Side-chain preferences of a minibinder against Cloacin

The surface of Cloacin that the binder covers is made mostly of loops, with contributions from strands and helices. It combines tyrosines and other nonpolar side chains with several aspartates and a lysine. The binder, an 87-residue miniprotein, meets it with its third and fourth helices.

Target sequence: MKMIKLMADYYSFPLWENSPGEVGNIDPESLPLSEELKKRLDNWSEKYDSILNDEDPAASGFETKEDELNFIREGSELANSLQIELGDSYQITYYSDY

Starting binder sequence: SREELRELVDELEQRYGDDPDAADLFEALEDAIGLDSTDLAEIEEVFEVARHEIDESPLPVEDDQRLRRYVAIEYIEQVEAAVEALQ

The two are predicted to dock like this:
Amino acid sequence: MKMIKLMADYYSFPLWENSPGEVGNIDPESLPLSEELKKRLDNWSEKYDSILNDEDPAASGFETKEDELNFIREGSELANSLQIELGDSYQITYYSDY
Amino acid sequence: SREELRELVDELEQRYGDDPDAADLFEALEDAIGLDSTDLAEIEEVFEVARHEIDESPLPVEDDQRLRRYVAIEYIEQVEAAVEALQ
């Protein structure tokens, strides 16, 4: 069973190796995922990239608490979709401490 | 910038440097700050380790999020410099 974590981080794929002792950012194209889910993952990742203020990193963040909560909720939905599409061969964990 | 990441890392080492559970984090951050490479694969690998250590970090979530921001900006700057060097 392969363990994967869904976690947004700036300018990286939102999928990460989560098995003990393993490190790695996973390209969604390497997984048997639908094109629709891959696009949703990419769009979600881009939303996170957009909150980074490269001129003033301390000012980074979602504009409102509502936007932050919506981002987190969408991530939860994506984690569920990942688990459904990947099946019992994978275990998906969702990181939501943004 | 590398300078801003350095300042943040120094601040956090002052605060958490005695925690043995944070030693790998600070080592990975020093490796990223000190990297002088035009090899995109090497840059990706070093920064992937830094991101992993932040995720596994014993630091408060707020400090981890600060690190993620400055690490991401330094990563982009190093990639941009490496791409420019290949032209």

All structures and binding outcomes here are computed predictions, and experiments might show otherwise. Each round makes one or more swaps in the incumbent, the best binder so far, and compares the variant with it.

Round 1 makes Q65→E/I73→R in helix 4, and one would expect the variant to bind far more weakly than the starting design. In that design, Q65 hydrogen-bonds to target Y48 and the backbone of target D97, while I73 rests against target L52, D54 and P57. The variant cannot be placed reliably. An acid near an aspartate and a charge at a largely nonpolar contact could each be responsible.

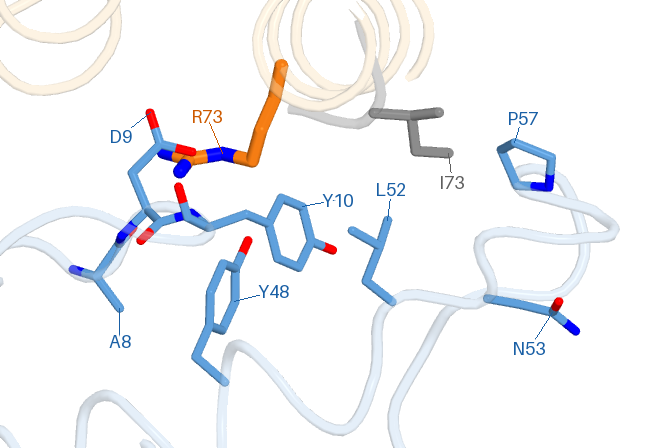
I73→R laid onto the incumbent's pose near target Y10, L52 and P57, with the old side chain gray, the new one orange and target residues blue. Throughout, dashed lines are the polar contacts of just the one model drawn; the discussion ignores those that don't recur across predictions.

Following R68→M in round 2, predicted binding is reduced. From helix 4, R68 forms a salt bridge with target D9, lies against target Y10 and hydrogen-bonds to target Y95. Methionine retains a long chain but lacks the charged, hydrogen-donating tip, which may explain the loss, although the variant yields no dependable structure.

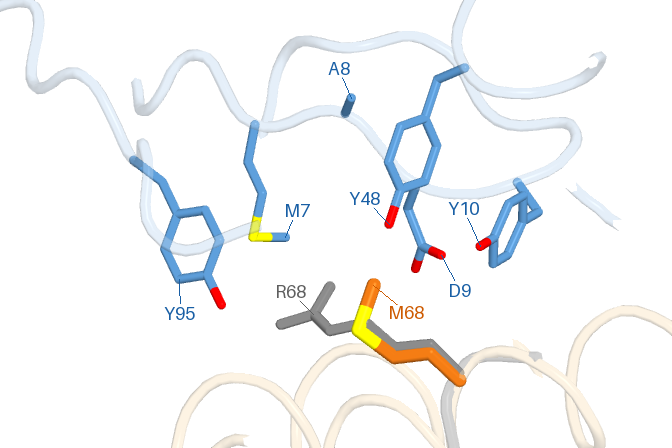
R68→M beside target D9, Y10, Y48 and Y95.

In the R68→Y/I76→F variant of round 3, the modelled association is weaker than in the incumbent. Aromatic rings replace both the arginine and the helix 4 isoleucine that touches target Y11. How they would sit is uncertain, and their effects cannot be separated.

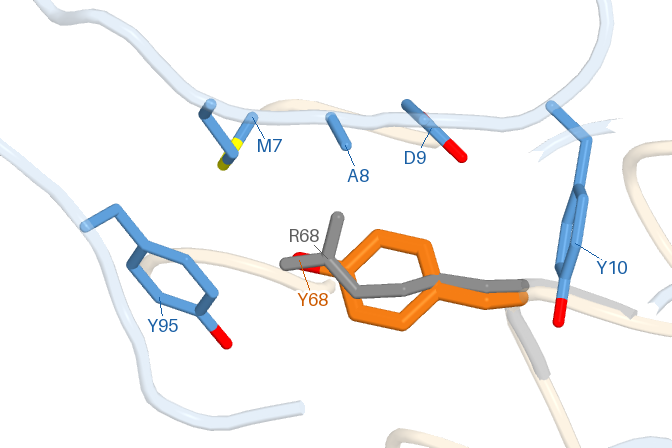
R68→Y beside target D9, Y10 and Y95.

The computed effect of D55→F/Y70→E on binding, in round 4, is strongly negative. D55 in helix 3 pairs with target K5 and touches target M7, and Y70 in helix 4 leans on target P57. No trustworthy arrangement emerges for the variant, so the added bulk at 55 and the charge beside the proline both remain possible causes.

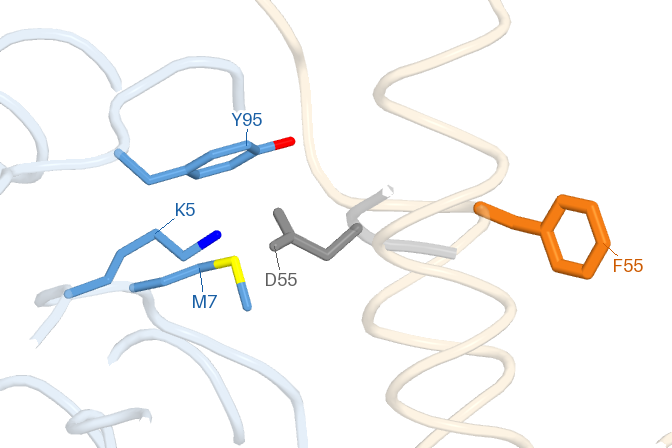
D55→F superimposed on the incumbent's pose, with target K5, M7 and Y95.

In round 5, R68→E/Y70→F shows much poorer predicted binding, and its placement is unresolved. Phenylalanine keeps the ring that meets target P57, whereas glutamate reverses the charge facing target D9. Repulsion at binder position 68 is the likelier explanation, though the pair does not isolate it.

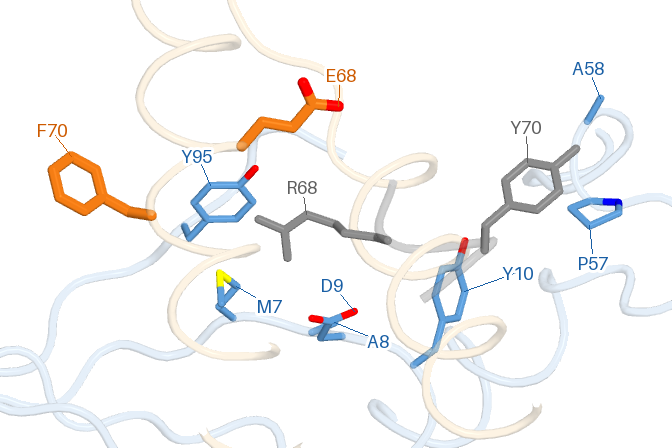
R68→E/Y70→F laid onto the incumbent's pose, with target D9, Y10, P57 and Y95.

Round 6 brings D64→R/R69→A in helix 4, which is predicted to enhance affinity greatly. D64 has no stable partner on the target, but R64 forms a salt bridge with target D97. R69 spreads over target Y10, L52, P57 and S60, of which alanine keeps only P57. A new charge pair and relief of crowding may both contribute.

The surrounding contacts shift as well. Binder Q65 moves its backbone hydrogen bond from target D97 to Y98, and binder D55 leaves target K5 and lies near the like-charged target D9. Binder R68 loses its salt bridge to D9, so that bond alone probably does not account for the arginine's value. Both swaps are carried forward.

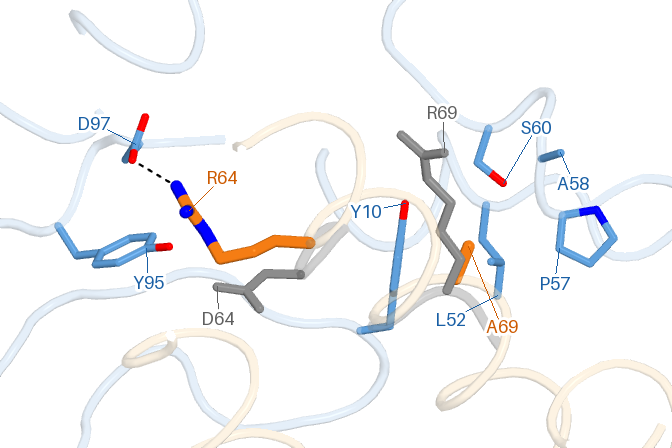
D64→R/R69→A with target Y10, L52, P57, S60 and D97.

One would expect the E45→K/Y70→L variant of round 7 to bind more tightly than the incumbent. In helix 3, E45 makes no lasting contact and K45 only grazes target V23. Leucine at 70 keeps the tyrosine's contact with target P57 and gives up target A58. An aliphatic side chain is a reasonable partner for proline, but these small changes do not clearly explain the gain. The variant becomes the incumbent.

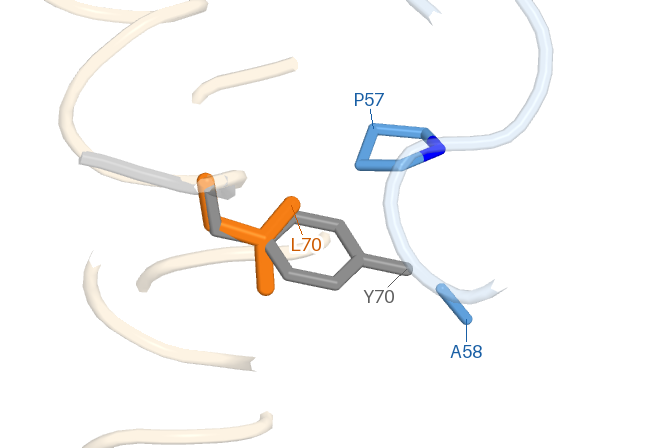
Y70→L beside target P57 and A58.

Following R51→N/A69→W in round 8, modelled binding is sharply reduced. R51 in helix 3 lies along target D9, S12 and W16 and hydrogen-bonds to the backbone of target Y10. Asparagine probably lacks the reach for this, while tryptophan adds considerable bulk beside target P57. Neither idea can be checked, because the variant has no reliable bound structure.

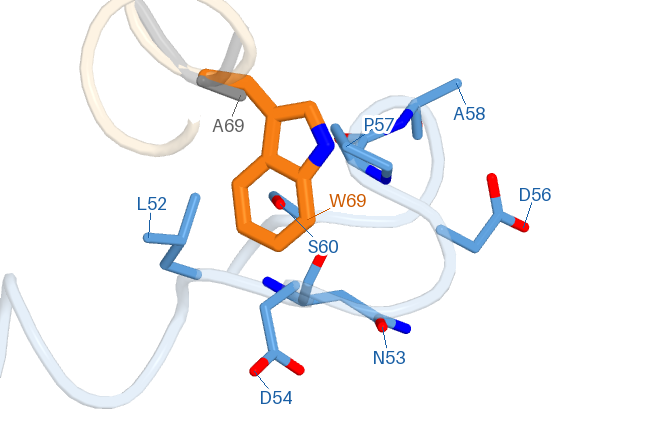
A69→W superimposed on the incumbent's pose, near target L52, D54, P57 and S60.

In round 9, with D55→R/E56→R in helix 3, the predicted association is far weaker than in the incumbent. R55 turns the like-charge encounter with target D9 into a salt bridge, but R56 loses the bridge that E56 makes with target K5. Binder R68 also loses its contact with target D9. The new attraction apparently does not repay the lost pairing or the disturbance of its neighbours.

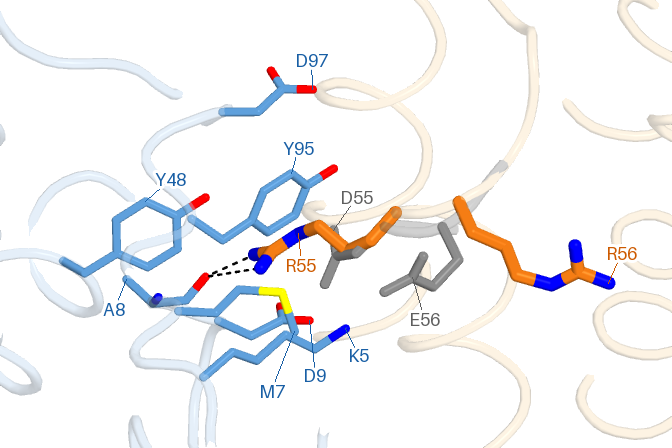
D55→R/E56→R with target K5, M7, D9 and Y95.

The expected effect of R64→W/R68→P in round 10 is strongly negative. The swaps remove the charge that pairs with target D97 and the side chain that meets target D9, Y10 and Y95. Proline may also distort helix 4, since it lacks a backbone amide hydrogen. The variant's position on the target is left uncertain.

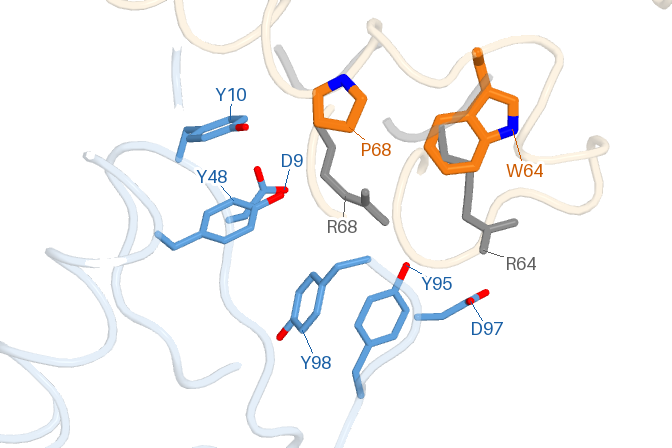
R64→W/R68→P laid onto the incumbent's pose, with target D9, Y10, Y95 and D97.

Round 11 makes A69→L alone, and the variant shows much poorer computed binding. Leucine reaches beyond target P57 to L52 and S60, yet binder A72 loses target L52, and binder E48 loses its hydrogen bond to the backbone of target N25. A larger residue at 69 seems to gain local contact at the expense of the overall fit.

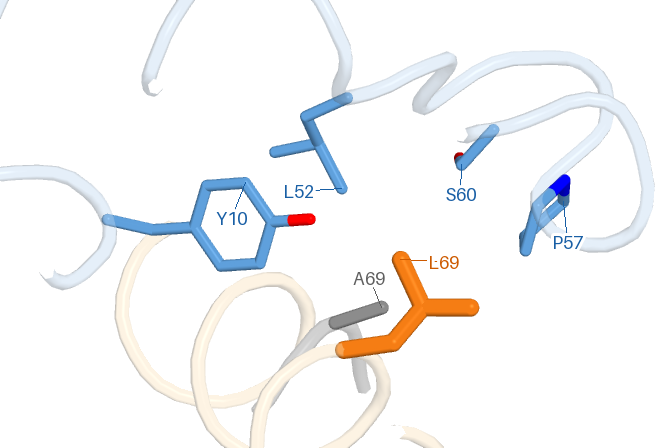
A69→L among target Y10, L52, P57 and S60.

In round 12, A69→W is predicted to reduce affinity greatly. Where alanine meets only target P57, tryptophan also covers target Y10, L52, A58 and S60, but binder A72 and I73 both lose their hold on L52. This again suggests that bulk displaces helix 4, and it shows that the tryptophan could suffice for the large loss in round 8.

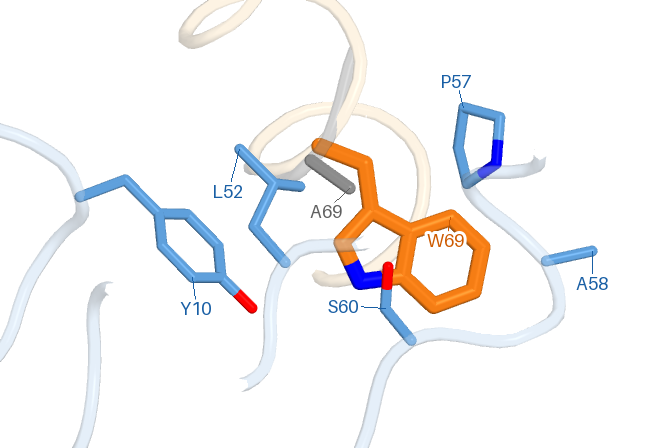
A69→W among target Y10, L52, P57, A58 and S60.

One would expect R51→M/L70→H, in round 13, to bind more weakly than the incumbent. Methionine stays against target D9 and W16 but loses target S12 and the hydrogen bond to the backbone of target Y10. Histidine touches target P57 as leucine does. The cost could come from lost polar contact at 51, added polarity at 70, or both.

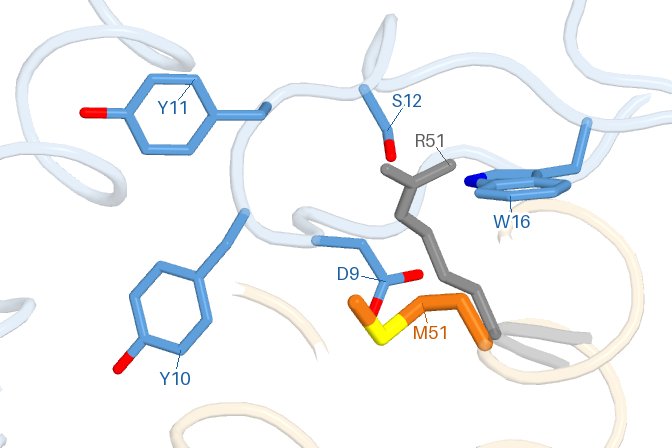
R51→M beside target D9, Y10, S12 and W16.

Following E48→L/A72→L in round 14, predicted binding falls steeply. E48 in helix 3 sits on target G24 and N25 and hydrogen-bonds to the latter's backbone. Leucine cannot make that bond and instead meets target W16 and V23, while binder R51 loses its packing against target D9, S12 and W16. In helix 4, L72 adds target Y11 to the alanine's contacts with target Y10 and L52. L48 may displace R51, although crowding at 72 is also possible.

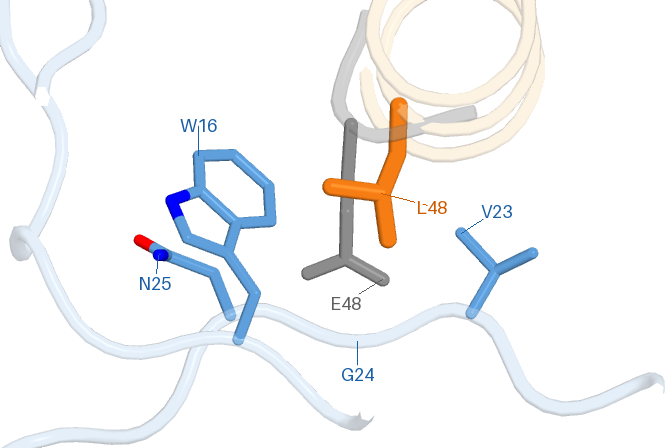
E48→L with target W16, V23, G24 and N25.

In the R64→K variant of round 15, the modelled association is weaker than in the incumbent. Lysine keeps the positive charge but loses the salt bridge to target D97 and merely brushes target Y95. Renewed pairing of binder D55 with target K5 does not compensate. The site appears to need the reach or the broad guanidinium group of arginine.

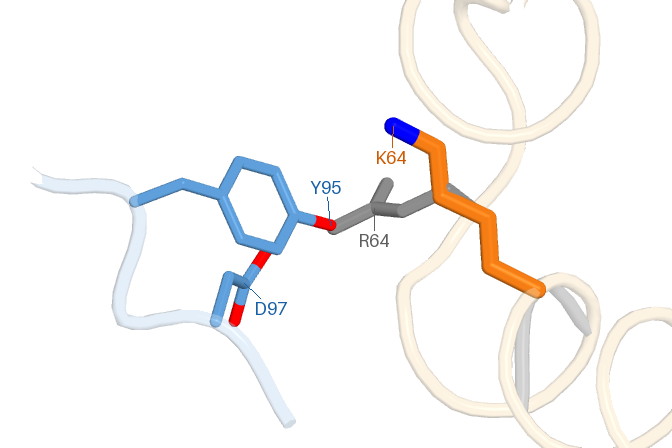
R64→K beside target Y95 and D97.

The computed effect of H52→R/A69→R in round 16 is strongly negative. In helix 3, R52 keeps the histidine's contact with target V23 and adds a hydrogen bond to the backbone of target E22. R69 again spans target Y10, L52, P57 and S60, and binder A72 loses target L52, as it does with leucine or tryptophan at 69. That recurrence points to position 69, without clearing the other swap.

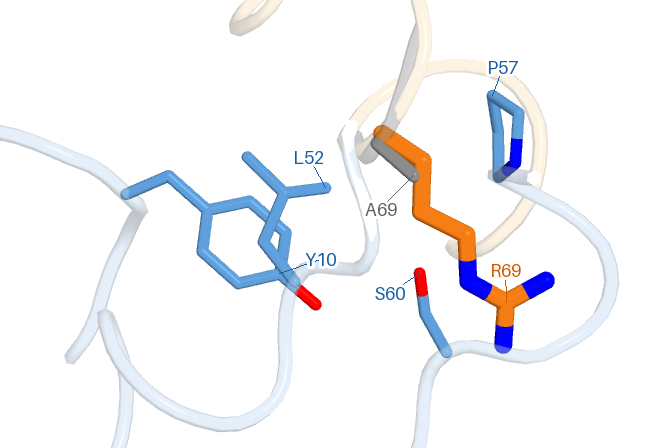
A69→R among target Y10, L52, P57 and S60.

In round 17, E4→D/R64→F shows poorer predicted binding. E4 in helix 1 has only a glancing contact with target P57, which aspartate does not maintain. Phenylalanine at 64 skims target Y95 and D97 and cannot form a salt bridge. Given the result with lysine, the missing bridge is the more probable cause.

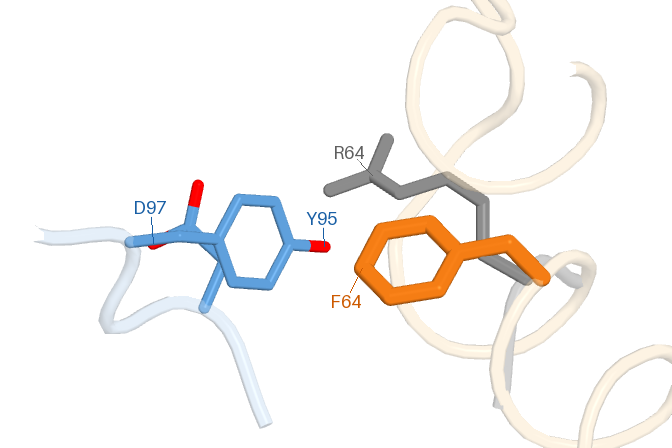
R64→F beside target Y95 and D97.

In round 18, D55→A is predicted to enhance affinity. Alanine keeps the contact with target M7, adds one with target Y95 and removes the negative charge near target D9. Binder R68 shifts its hydrogen bond from target Y95 to Y48, and binder R51 loses its bond to the backbone of target Y10. The gain plausibly reflects relief of repulsion without added bulk, which is consistent with the losses of the paired variants carrying phenylalanine or arginine here. The swap is kept.

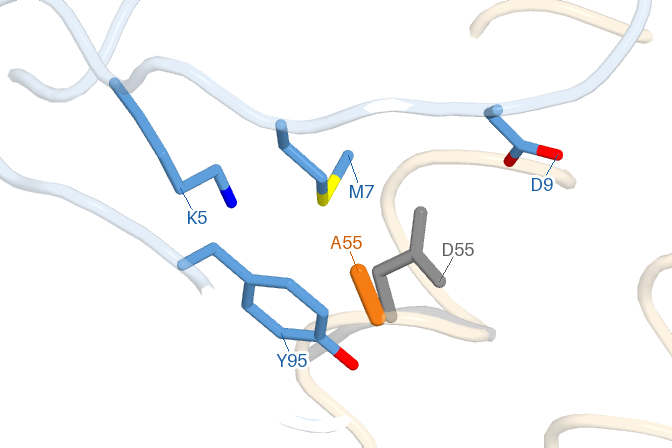
D55→A with target K5, M7, D9 and Y95.

The best design overall thus carries E45→K/D55→A/D64→R/R69→A/Y70→L. It is predicted to bind far better than the starting design, and its interface is modelled with confidence.

Final binder sequence: SREELRELVDELEQRYGDDPDAADLFEALEDAIGLDSTDLAEIEKVFEVARHEIAESPLPVEDRQRLRALVAIEYIEQVEAAVEALQ

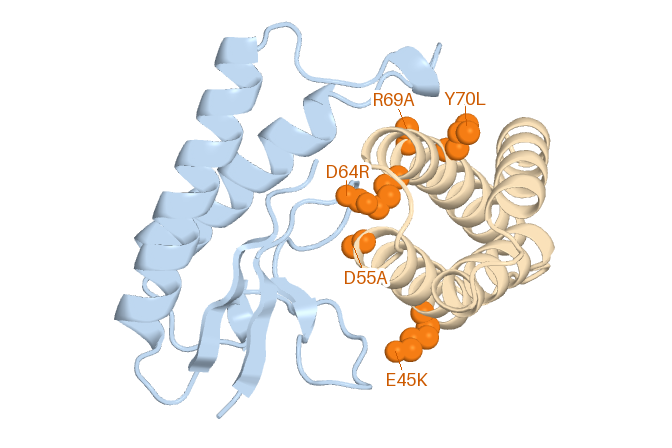
The whole final complex, with the target pale blue, the binder pale orange and the side chains that differ from the start as orange spheres.

On helix 4, the predictions favor arginine at both 64 and 68, the first pairing with target D97 and the second lying against target D9 and Y10 while hydrogen-bonding to a nearby tyrosine. Lysine at 64 and methionine at 68 each fall short. Position 69 is best as alanine, which seems to let binder A72 and I73 settle against target L52. Around these, binder Q65 meets target Y98, binder L70 meets target P57, and binder Y75 and I76 meet target Y11, although no single swap tests these residues.

On helix 3, the predictions favor a small, uncharged residue at 55. Evidence from paired swaps also supports glutamate at 48 for the backbone of target N25, arginine at 51 along target W16, and glutamate at 56 opposite target K5. What they disfavor is bulk at 69, an acid facing target D9, loss of either arginine at 64 or 68, and larger side chains that add contacts of their own while costing their neighbours theirs.